# Fitting an antibody to a head-tail connector protein

A protein surface that mixes greasy side chains with charged ones poses an awkward chemical problem. Covering the greasy parts releases water, which favors binding, but covering a charge is costly unless the binder supplies a polar partner. This largely helical site on a head-tail connector protein presented just such a mixture, with valine, methionine and aromatic rings lying among lysines, arginines and acids.

The target sequence: MAETELLDDVKEFMKIDGDEENVTVKSLVMAAKPFIYSKTNYRFDYFKDLEGKPMENAQALLALKMLCLHWYENREPVGSGELIAMSLNSMIIHLQIEYGGFDYAAI

The starting antibody Fv, with its heavy and light variable domains: VH: QVQLVQSGAEVKKPGSSVKVSCKASGYTFTDHFMHWVRQAPGQGLEWIGVIDPEDGDPAYNQKFKGRATITADKSTSTAYMELSSLRSEDTAVYYCARIYYSYYLSVMLLDVWGQGTLVTVSS VL: QIQLTQSPSSLSASVGDRVTITCSASSSINFFYWYQQKPGKAPKAWIYKASNLVSGVPSRFSGSGSGTDYTLTISSLQPEDFATYYCQQDDPPYVTFGGGTKVEIK

The predicted pose of the binder on its target:
């Protein structure tokens, strides 16, 4: 499903093999979605393509993966947290510009 | 009504093991991670670990890794926490708590707790 | 590993007093919560996202802070507010609690 594909995509980005850290990666994704939403007004799991299939903004997906990697590395000596933070901030600004005024349908 | 009901109090000797159960009702068990937290008498809250009941995948506080085993049984909507090689400092009330998650509301918190299970370890 | 330090560890106050509890993190955190616990009972979620009251929490409670320093304030203490308050942060999947602040009646 879409959740399984996202988990696998995030794990590939983070260079995590196997299933020993799935709850860790899921927990990071769970934290990343509201963080991005609160900063940008972008909602994951909302947008669809013209055929009605789930489609996420590419910059939002990359921001999510970079945020997950950033939080993961704070506990592991892997990669550069400073560089990731700079790139993440740039994506947050772009998403704020594109989605900050977006009015989601009320249910 | 959402409810977590834990097994009864236990008295154990040092070196033994204890397995506390937490039966969930009033919600879809596999939709919410389950956490375990303990509290020694007169002391604060200490996180033990978490499980995703959907696939049975746990994560642990490093302090308890190797001694704690968290599991879930989907067929009975019951989570378990087993602590081995018990010591007197393991005397505590053990709680299960589910996570409530809504990214629309930016909410991720332990909203429903079990009543607690007192485990006393005495020689 | 992020540590949460609550201050004070206990306090005595009278009904009607303004009470402030602090929680300091050893490094910047993103996910911050407060819990209330009464003796013999499980903790109750009280404040989420540093400043948002859980449904049913009286408006005399407020939370503030960001980064490393967070506060919980009770504007006019009531008899039912005597409890221990815990701060919490998430470092997914890991959870850390502060040591607690016991609020006692004077």
């Amino acid at each position: 499903m879409a959740e399984t594909e996202l988990l696998d995509d995030v794990k590939e980005f983070m260079k995590i093999d196997g299933d020993e850290e799935n709850v860790t990666v899921k927990s990071l994704v769970m934290a990343a979605k509201p963080f991005i939403y609160s900063k940008t007004n972008y909602r994951f799991d909302y947008f669809k393509d013209l055929e009605g299939k789930p489609m996420e903004n590419a910059q939002a997906l990359l921001a999510l993966k970079m945020l997950c990697l950033h939080w993961y590395e704070n506990r592991e000596p892997v990669g550069s947290g400073e560089l990731i933070a700079m790139s993440l901030n740039s994506m947050i600004i772009h998403l704020q510009i594109e989605y900050g005024g977006f009015d989601y349908a009320a249910i | 009504q959402v409810q977590l009901v834990q097994s009864g109090a236990e008295v154990k000797k040092p070196g033994s093991s204890v397995k506390v159960s937490c039966k969930a009702s009033g919600y879809t068990f596999t939709d919410h991670f389950m956490h375990w937290v303990r509290q020694a008498p007169g002391q604060g809250l200490e996180w033990i670990g978490v499980i995703d009941p959907e696939d049975g995948d746990p994560a642990y506080n490093q302090k308890f890794k190797g001694r704690a085993t968290i599991t879930a049984d989907k067929s009975t909507s019951t989570a378990y926490m087993e602590l081995s090689s018990l010591r007197s400092e393991d005397t505590a009330v053990y709680y299960c708590a589910r996570i409530y998650y809504s990214y629309y509301l930016s909410v991720m918190l332990l909203d429903v707790w079990g009543q607690g299970t007192l485990v006393t370890v005495s020689s | 590993q992020i540590q949460l330090t609550q201050s004070p560890s206990s306090l005595s106050a009278s009904v009607g007093d303004r009470v402030t509890i602090t929680c300091s993190a050893s490094s910047s955190i993103n996910f911050f919560y407060w819990y209330q616990q009464k003796p013999g009972k499980a903790p109750k979620a009280w404040i989420y996202k540093a400043s948002n009251l859980v449904s049913g929490v009286p408006s005399r409670f407020s939370g503030s802070g960001s980064g490393t320093d967070y506060t919980l304030t009770i504007s006019s203490l009531q008899p039912e507010d005597f409890a221990t308050y815990y701060c919490q942060q998430d470092d997914p999947p890991y959870v850390t609690f502060g040591g607690g602040t016991k609020v006692e009646i004077k």

Every structure and binding effect described here was computed, so however plausible, none is a measurement. A script chose each mutation and applied it to the best design so far, called the parent. Antibody residues are labelled heavy or light, and all others belong to the target. Numbering runs sequentially along each chain and follows no antibody scheme.

## 1. Heavy D52->L

Heavy D52, in CDR-H2, formed a salt bridge with target K26. After its replacement by leucine, predicted binding deteriorated, and the starting design remained the parent.

The variant could not be placed on the target with confidence, so its contacts were unknown. Leucine has roughly the shape of aspartate without the charge, and the likely cost was depriving the lysine of a partner.

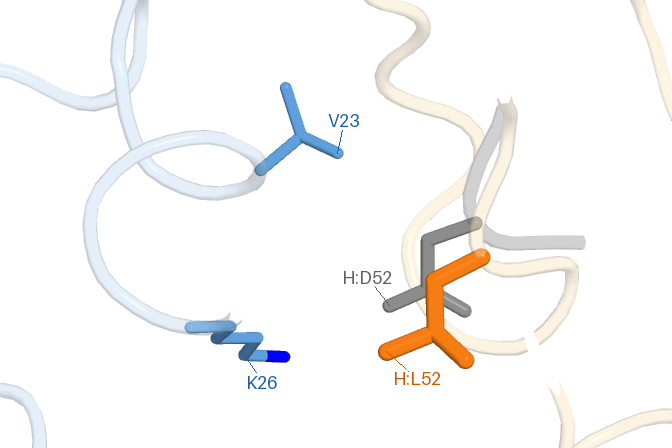
Heavy D52->L beside target V23 and K26, with the old side chain in gray, the new one in orange and target residues in blue. Here and below, any dashes link polar atoms that lie close in one sampled model; the text goes by what most predictions agree on, which may be fewer bonds.

## 2. Light N30->V

Light N30, in CDR-L1, rested against target F35 and W71. Mutating it to valine left modelled binding essentially unchanged, and the parent was kept.

Valine touched W71 but not F35, while neighboring light F31 traded W71 for target P34. Making this position hydrophobic apparently rearranged contacts without adding much.

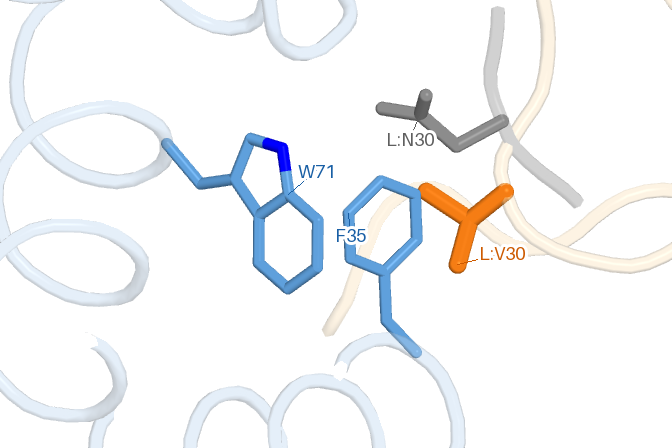
Light N30->V with target F35 and W71.

## 3. Light D91->Y

In CDR-L3, light D91 made a salt bridge with target R75. For the tyrosine variant, expected binding was on par with the parent's, so aspartate stayed.

The ring lay against target W71, N74 and R75, and heavy D52 reached V23. Meanwhile, light F31 lost A31 and W71, and heavy Y101 lost P34. The new packing may have offset both these losses and the missing salt bridge.

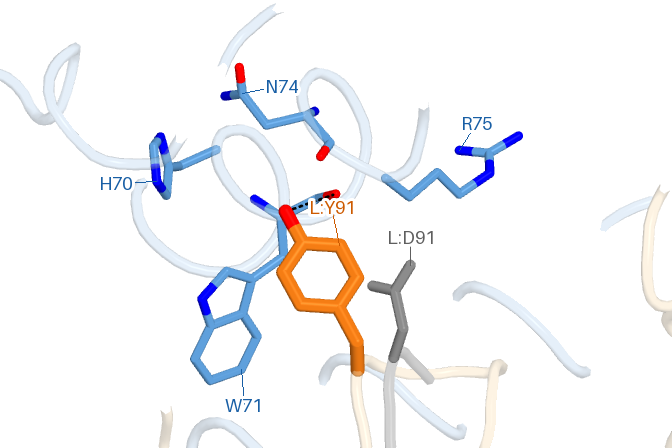
Light D91->Y among target H70, W71, N74 and R75.

## 4. Light F31->E

This mutation put glutamate in place of light F31, a CDR-L1 ring touching target A31 and W71. It amounted to a neutral change in predicted binding and was not carried forward.

Glutamate found no lasting partner. Heavy D57 shifted from target V23 to a hydrogen bond with N22, while heavy Y101 lost P34 and heavy M108 lost A31. Tolerance of so drastic a swap suggested that the ring contributed little.

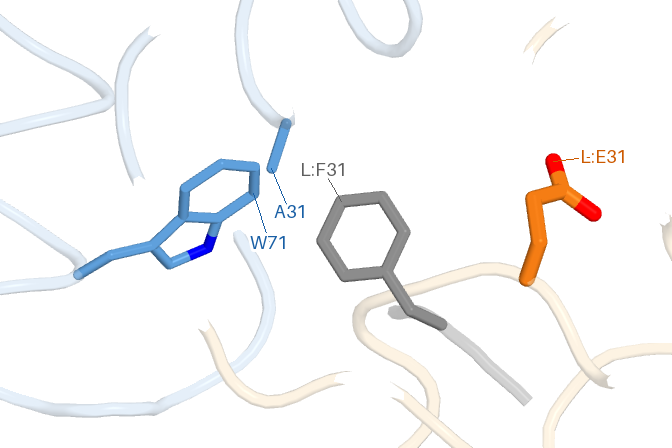
Light F31->E near target A31 and W71.

## 5. Light N30->S

Light N30, which lay against target F35 and W71, was next shortened to serine. Computed binding remained comparable, and the parent stood.

Serine made no consistent contact. Light F31 moved from target A31 and W71 to P34, and heavy D57 exchanged its V23 packing for a hydrogen bond to N22. Together with the other CDR-L1 variants, this implied that the loop played a minor part.

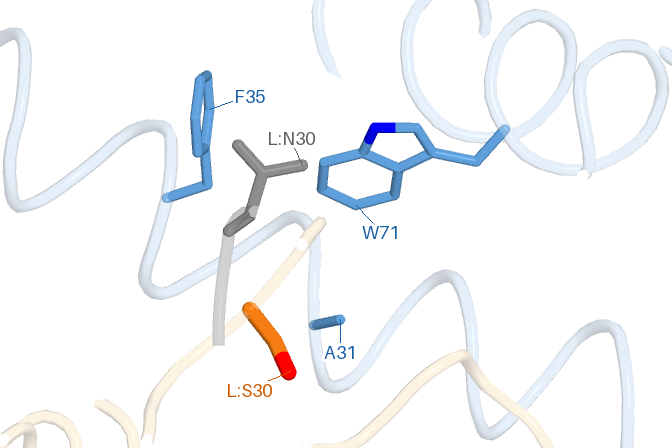
Light N30->S alongside target A31, F35 and W71.

## 6. Heavy P58->T

Heavy P58, in CDR-H2, only grazed target V23. Changing it to threonine strengthened predicted binding, and this design became the parent.

Threonine itself merely brushed target E20 and V23. The clearer change was next door, where heavy D57 gained packing and a hydrogen bond with N22, plus a salt bridge with K26. Proline restricts the backbone, so replacing it may have let the loop settle into a better position.

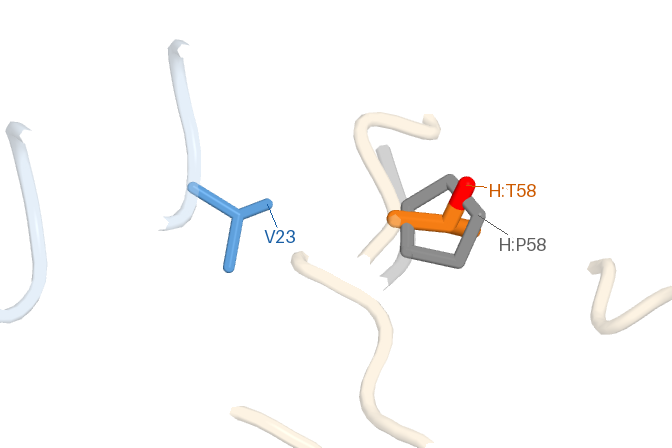
Heavy P58->T next to target V23.

## 7. Heavy Y101->I

Heavy Y101, in CDR-H3, covered target M30 and P34 and hydrogen-bonded to the M30 backbone. For the isoleucine variant, binding was expected to be weaker than the parent's, so tyrosine was retained.

Isoleucine preserved only the M30 packing. Heavy S106 picked up P34, but heavy Y103 lost its packing against F44 and heavy Y104 lost a hydrogen bond to R43. A shorter, purely greasy side chain probably could not replace tyrosine's reach and hydroxyl group.

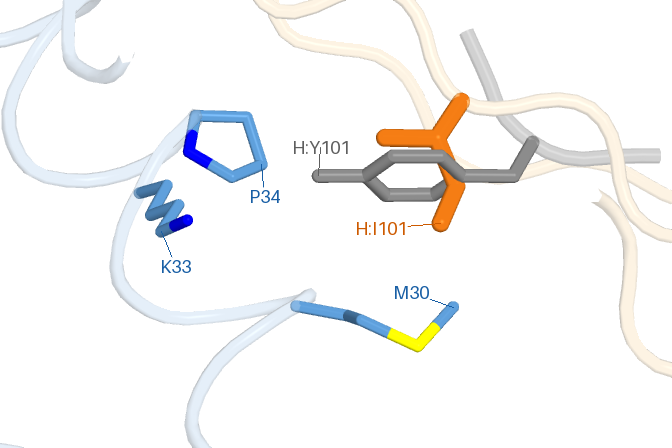
Heavy Y101->I with target M30, K33 and P34.

## 8. Heavy D52->L

Leucine again replaced heavy D52, the salt-bridge partner of target K26, this time in the parent carrying heavy T58. The prediction was a large downgrade to binding, and the mutation was dropped.

Once more, no reliable bound arrangement emerged. Heavy D55 and heavy D57 both paired with K26 in this parent, so it seemed that nearby acids could not stand in for this one.

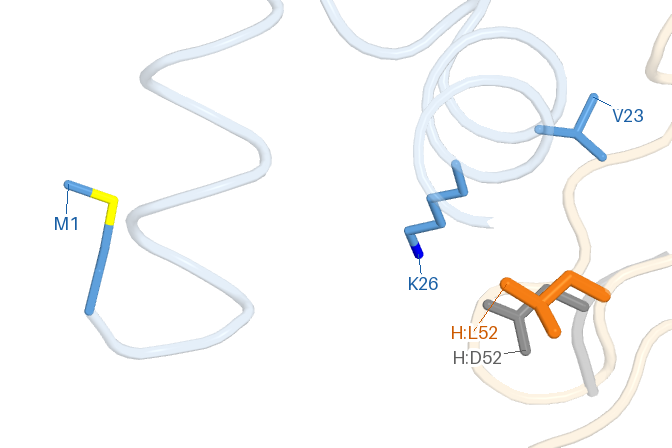
Heavy D52->L with target M1, V23 and K26.

## 9. Heavy D31->S

Heavy D31, in CDR-H1, had no persistent contact with the target. After its mutation to serine, modelled binding deteriorated, leaving the parent in place.

Serine did not engage the target either, and heavy Y104 lost its hydrogen bond to R43. Direct contacts did not explain the result, though an effect on loop shape or longer-range electrostatics was possible.

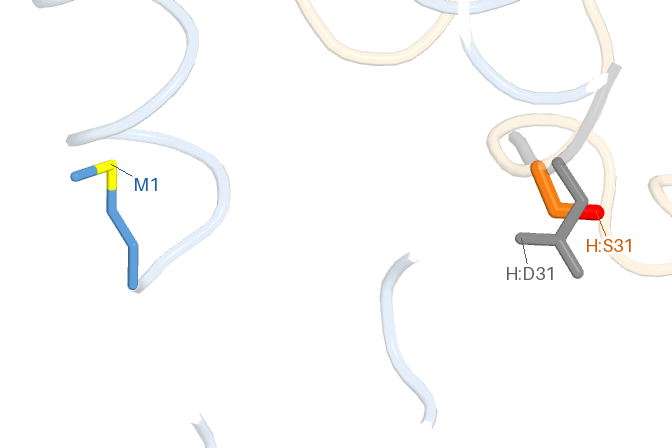
Heavy D31->S shown with target M1.

## 10. Heavy Y104->N

In CDR-H3, heavy Y104 leaned on target Y37 and R43 and hydrogen-bonded to the arginine. Substituting asparagine left predicted binding about where it was, and the parent was kept.

Asparagine gave up the packing but still hydrogen-bonded to R43. A large ring therefore appeared to be optional here.

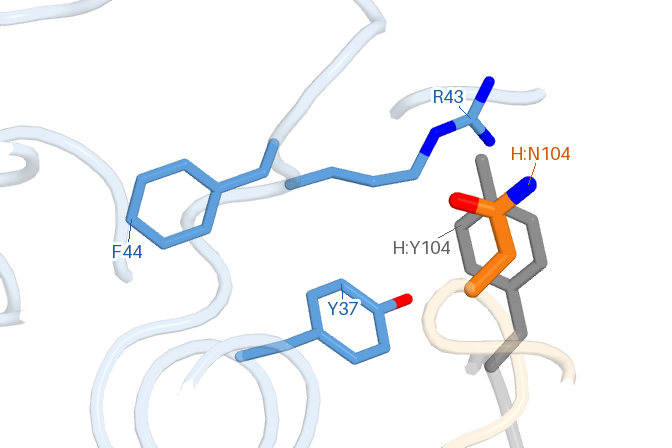
Heavy Y104->N beside target Y37, R43 and F44.

## 11. Heavy D57->W

Heavy D57, in CDR-H2, touched target N22 and V23, with a hydrogen bond to N22 and a salt bridge to K26. With tryptophan there, expected binding was weaker than the parent's, and the variant was set aside.

The indole lay against target D19, E20 and N22, without the polar bonds or the V23 contact. Its bulk may have prevented a close fit at the start of the target helix, pushing it toward the acidic loop.

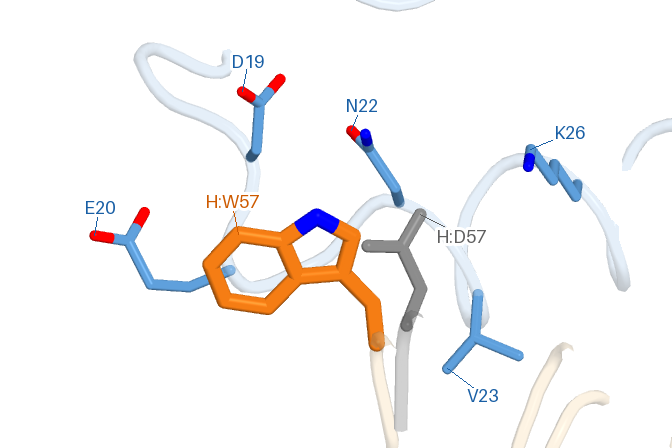
Heavy D57->W among target D19, E20, N22, V23 and K26.

## 12. Light P93->Q

Glutamine replaced light P93, a CDR-L3 residue that sat against target T24. This counted as a downgrade to computed binding, so proline stayed.

Glutamine kept T24, reached target Y72 and R75, and hydrogen-bonded to R75, but light P92 lost its backbone hydrogen bond to that arginine. Proline may have held the loop in a useful shape, worth more than the contacts of a flexible side chain.

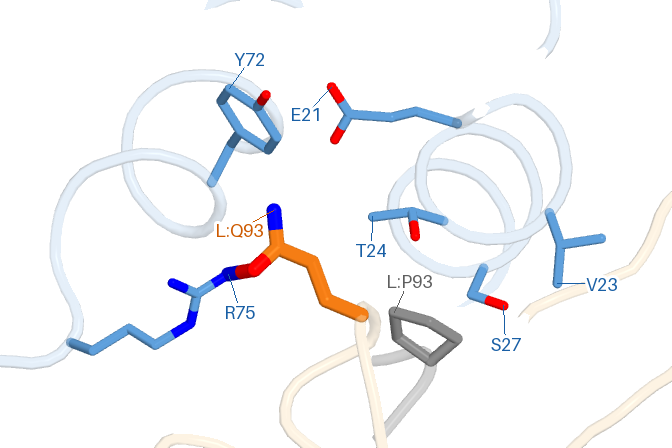
Light P93->Q with target residues including T24, Y72 and R75.

## 13. Heavy I99->L

Heavy I99, at the base of CDR-H3, made no sustained contact with the target. After the switch to leucine, predicted binding improved, giving a new parent with both heavy T58 and heavy L99.

Leucine only skimmed target M30, while heavy M108 lost A31 and light Y94 lost R75. These contacts did not account for the gain. Moving the side chain's branch point may have eased packing within the antibody.

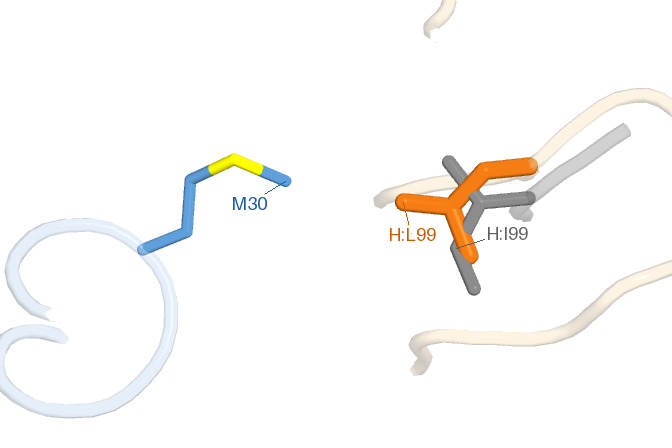
Heavy I99->L near target M30.

## 14. Heavy Y104->W

In this parent, heavy Y104 simply rested on target R43. Enlarging it to tryptophan made no appreciable difference to modelled binding, and tyrosine was retained.

The larger ring touched target D45 as well as R43. Since asparagine had also been tolerated, side-chain size seemed to matter little at this position.

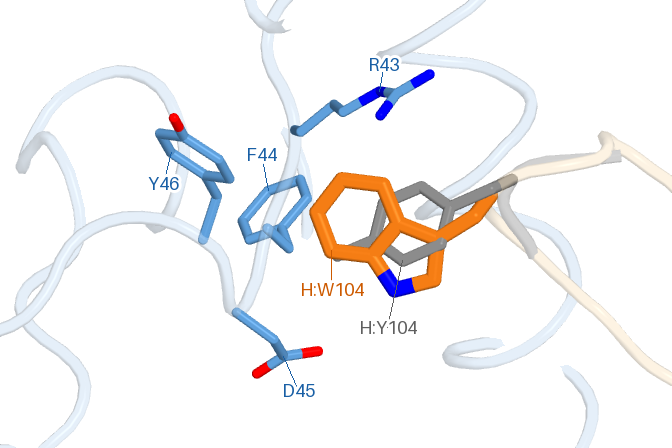
Heavy Y104->W alongside target R43, F44, D45 and Y46.

## 15. Light P92->S

Light P92, in CDR-L3, contacted target S27. The serine variant was expected to bind about as well as the parent and was not adopted.

Serine touched target S27 and L28, and both it and light D91 gained backbone hydrogen bonds with R75. Those bonds may have balanced a loss of rigidity, or this proline may have mattered less than its neighbor.

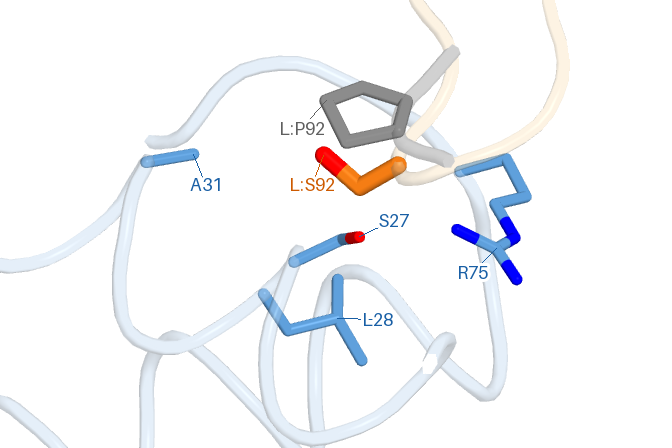
Light P92->S with target S27, L28, A31 and R75.

## 16. Heavy D57->S

Serine replaced heavy D57, which in this parent touched and hydrogen-bonded to target N22 and formed a salt bridge with K26. The result was an upgrade to predicted binding, and the design became the parent.

Serine nestled against N22 and V23 and hydrogen-bonded to the V23 backbone. Heavy F33, heavy V50 and heavy D52 all gained contact with V23, while heavy A59 and light P93 lost it. A small residue probably allowed a snugger fit around the valine, consistent with the penalty for tryptophan. With heavy D52 and heavy D55 still serving K26, the charge here appeared dispensable.

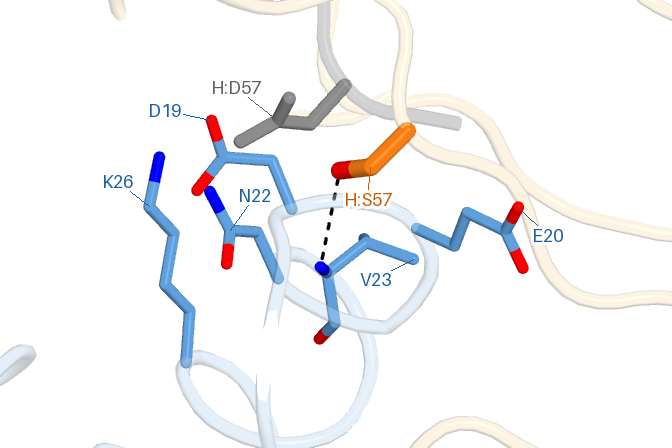
Heavy D57->S among target D19, E20, N22, V23 and K26.

## 17. Heavy Y103->D

Heavy Y103, in CDR-H3, lay across target K33, P34 and F44 and hydrogen-bonded to the F44 backbone. After mutation to aspartate, computed binding remained comparable, so the parent stood.

Aspartate kept contact only with K33, forming a salt bridge, and came close to the like charge of target D45. The new attraction may have roughly paid for that repulsion and the lost ring contacts.

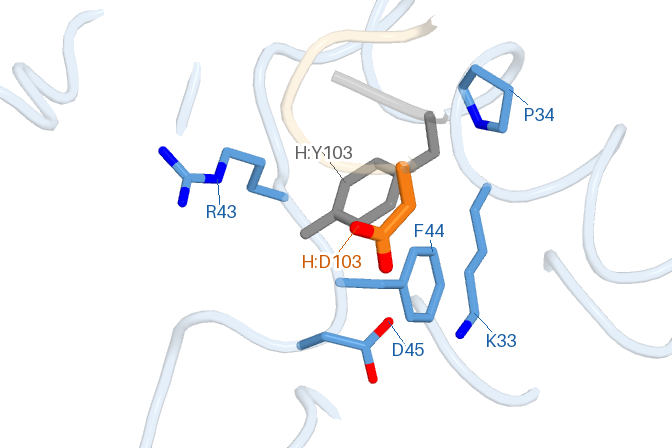
Heavy Y103->D beside target K33, P34, R43, F44 and D45.

## 18. Heavy D55->L

Heavy D55, in CDR-H2, made a hydrogen bond with target N22 and a salt bridge with K26. Exchanging it for leucine weakened predicted binding, and aspartate was kept.

Leucine touched N22 but could form neither bond. Heavy S57 gained hydrogen bonds to the backbone of target E20 and N22, apparently too little compensation. As at heavy position 52, the lysine seemed to favor an acid over a hydrocarbon.

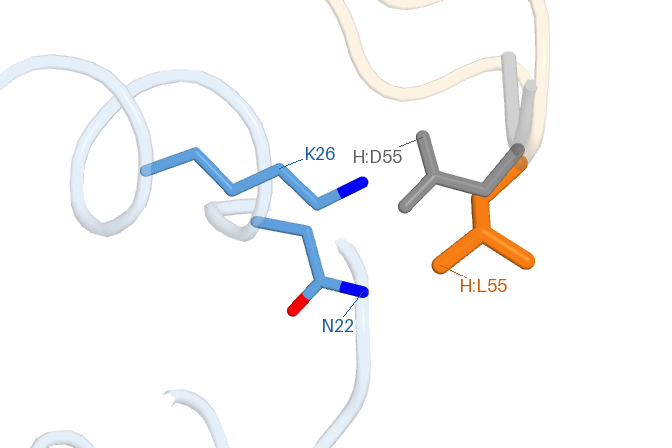
Heavy D55->L with target N22 and K26.

## The resulting antibody

The best overall was design 16, which combined heavy P58->T, heavy I99->L and heavy D57->S. Its predicted binding ranked far above that of the starting design, although confidence in the modelled interface was only moderate.

Its sequence: VH: QVQLVQSGAEVKKPGSSVKVSCKASGYTFTDHFMHWVRQAPGQGLEWIGVIDPEDGSTAYNQKFKGRATITADKSTSTAYMELSSLRSEDTAVYYCARLYYSYYLSVMLLDVWGQGTLVTVSS VL: QIQLTQSPSSLSASVGDRVTITCSASSSINFFYWYQQKPGKAPKAWIYKASNLVSGVPSRFSGSGSGTDYTLTISSLQPEDFATYYCQQDDPPYVTFGGGTKVEIK

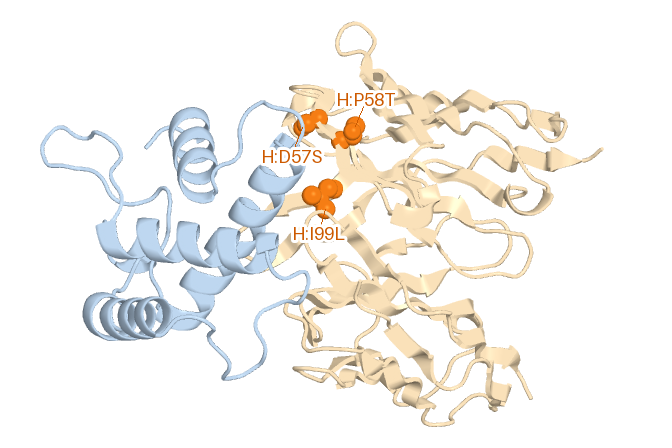
The whole complex, with the target in pale blue, the antibody in pale orange and the side chains that differ from the start as orange spheres.

## What this target wants from a binder

The predictions favored acids at heavy positions 52 and 55, facing target K26, and penalized leucine at either. Around target N22 and V23, they preferred a small polar serine at heavy 57 and threonine over proline at heavy 58. Near target M30, they favored tyrosine at heavy 101, which combined packing with a hydrogen bond to the target backbone, and leucine over isoleucine at heavy 99. Heavy F33 spanned the helix from V23 to M30, though it was never varied.

Other positions were more forgiving. The substitutions tried at light 30, 31, 91 and 92 and at heavy 103 and 104 changed contacts with little effect on predicted binding.

Beyond preserving the acids at target K26, the predictions argued against a bulky ring at heavy 57 and against isoleucine at heavy 101. They also favored keeping light P93 and heavy D31, whose apparent value would have been easy to miss from direct contacts alone.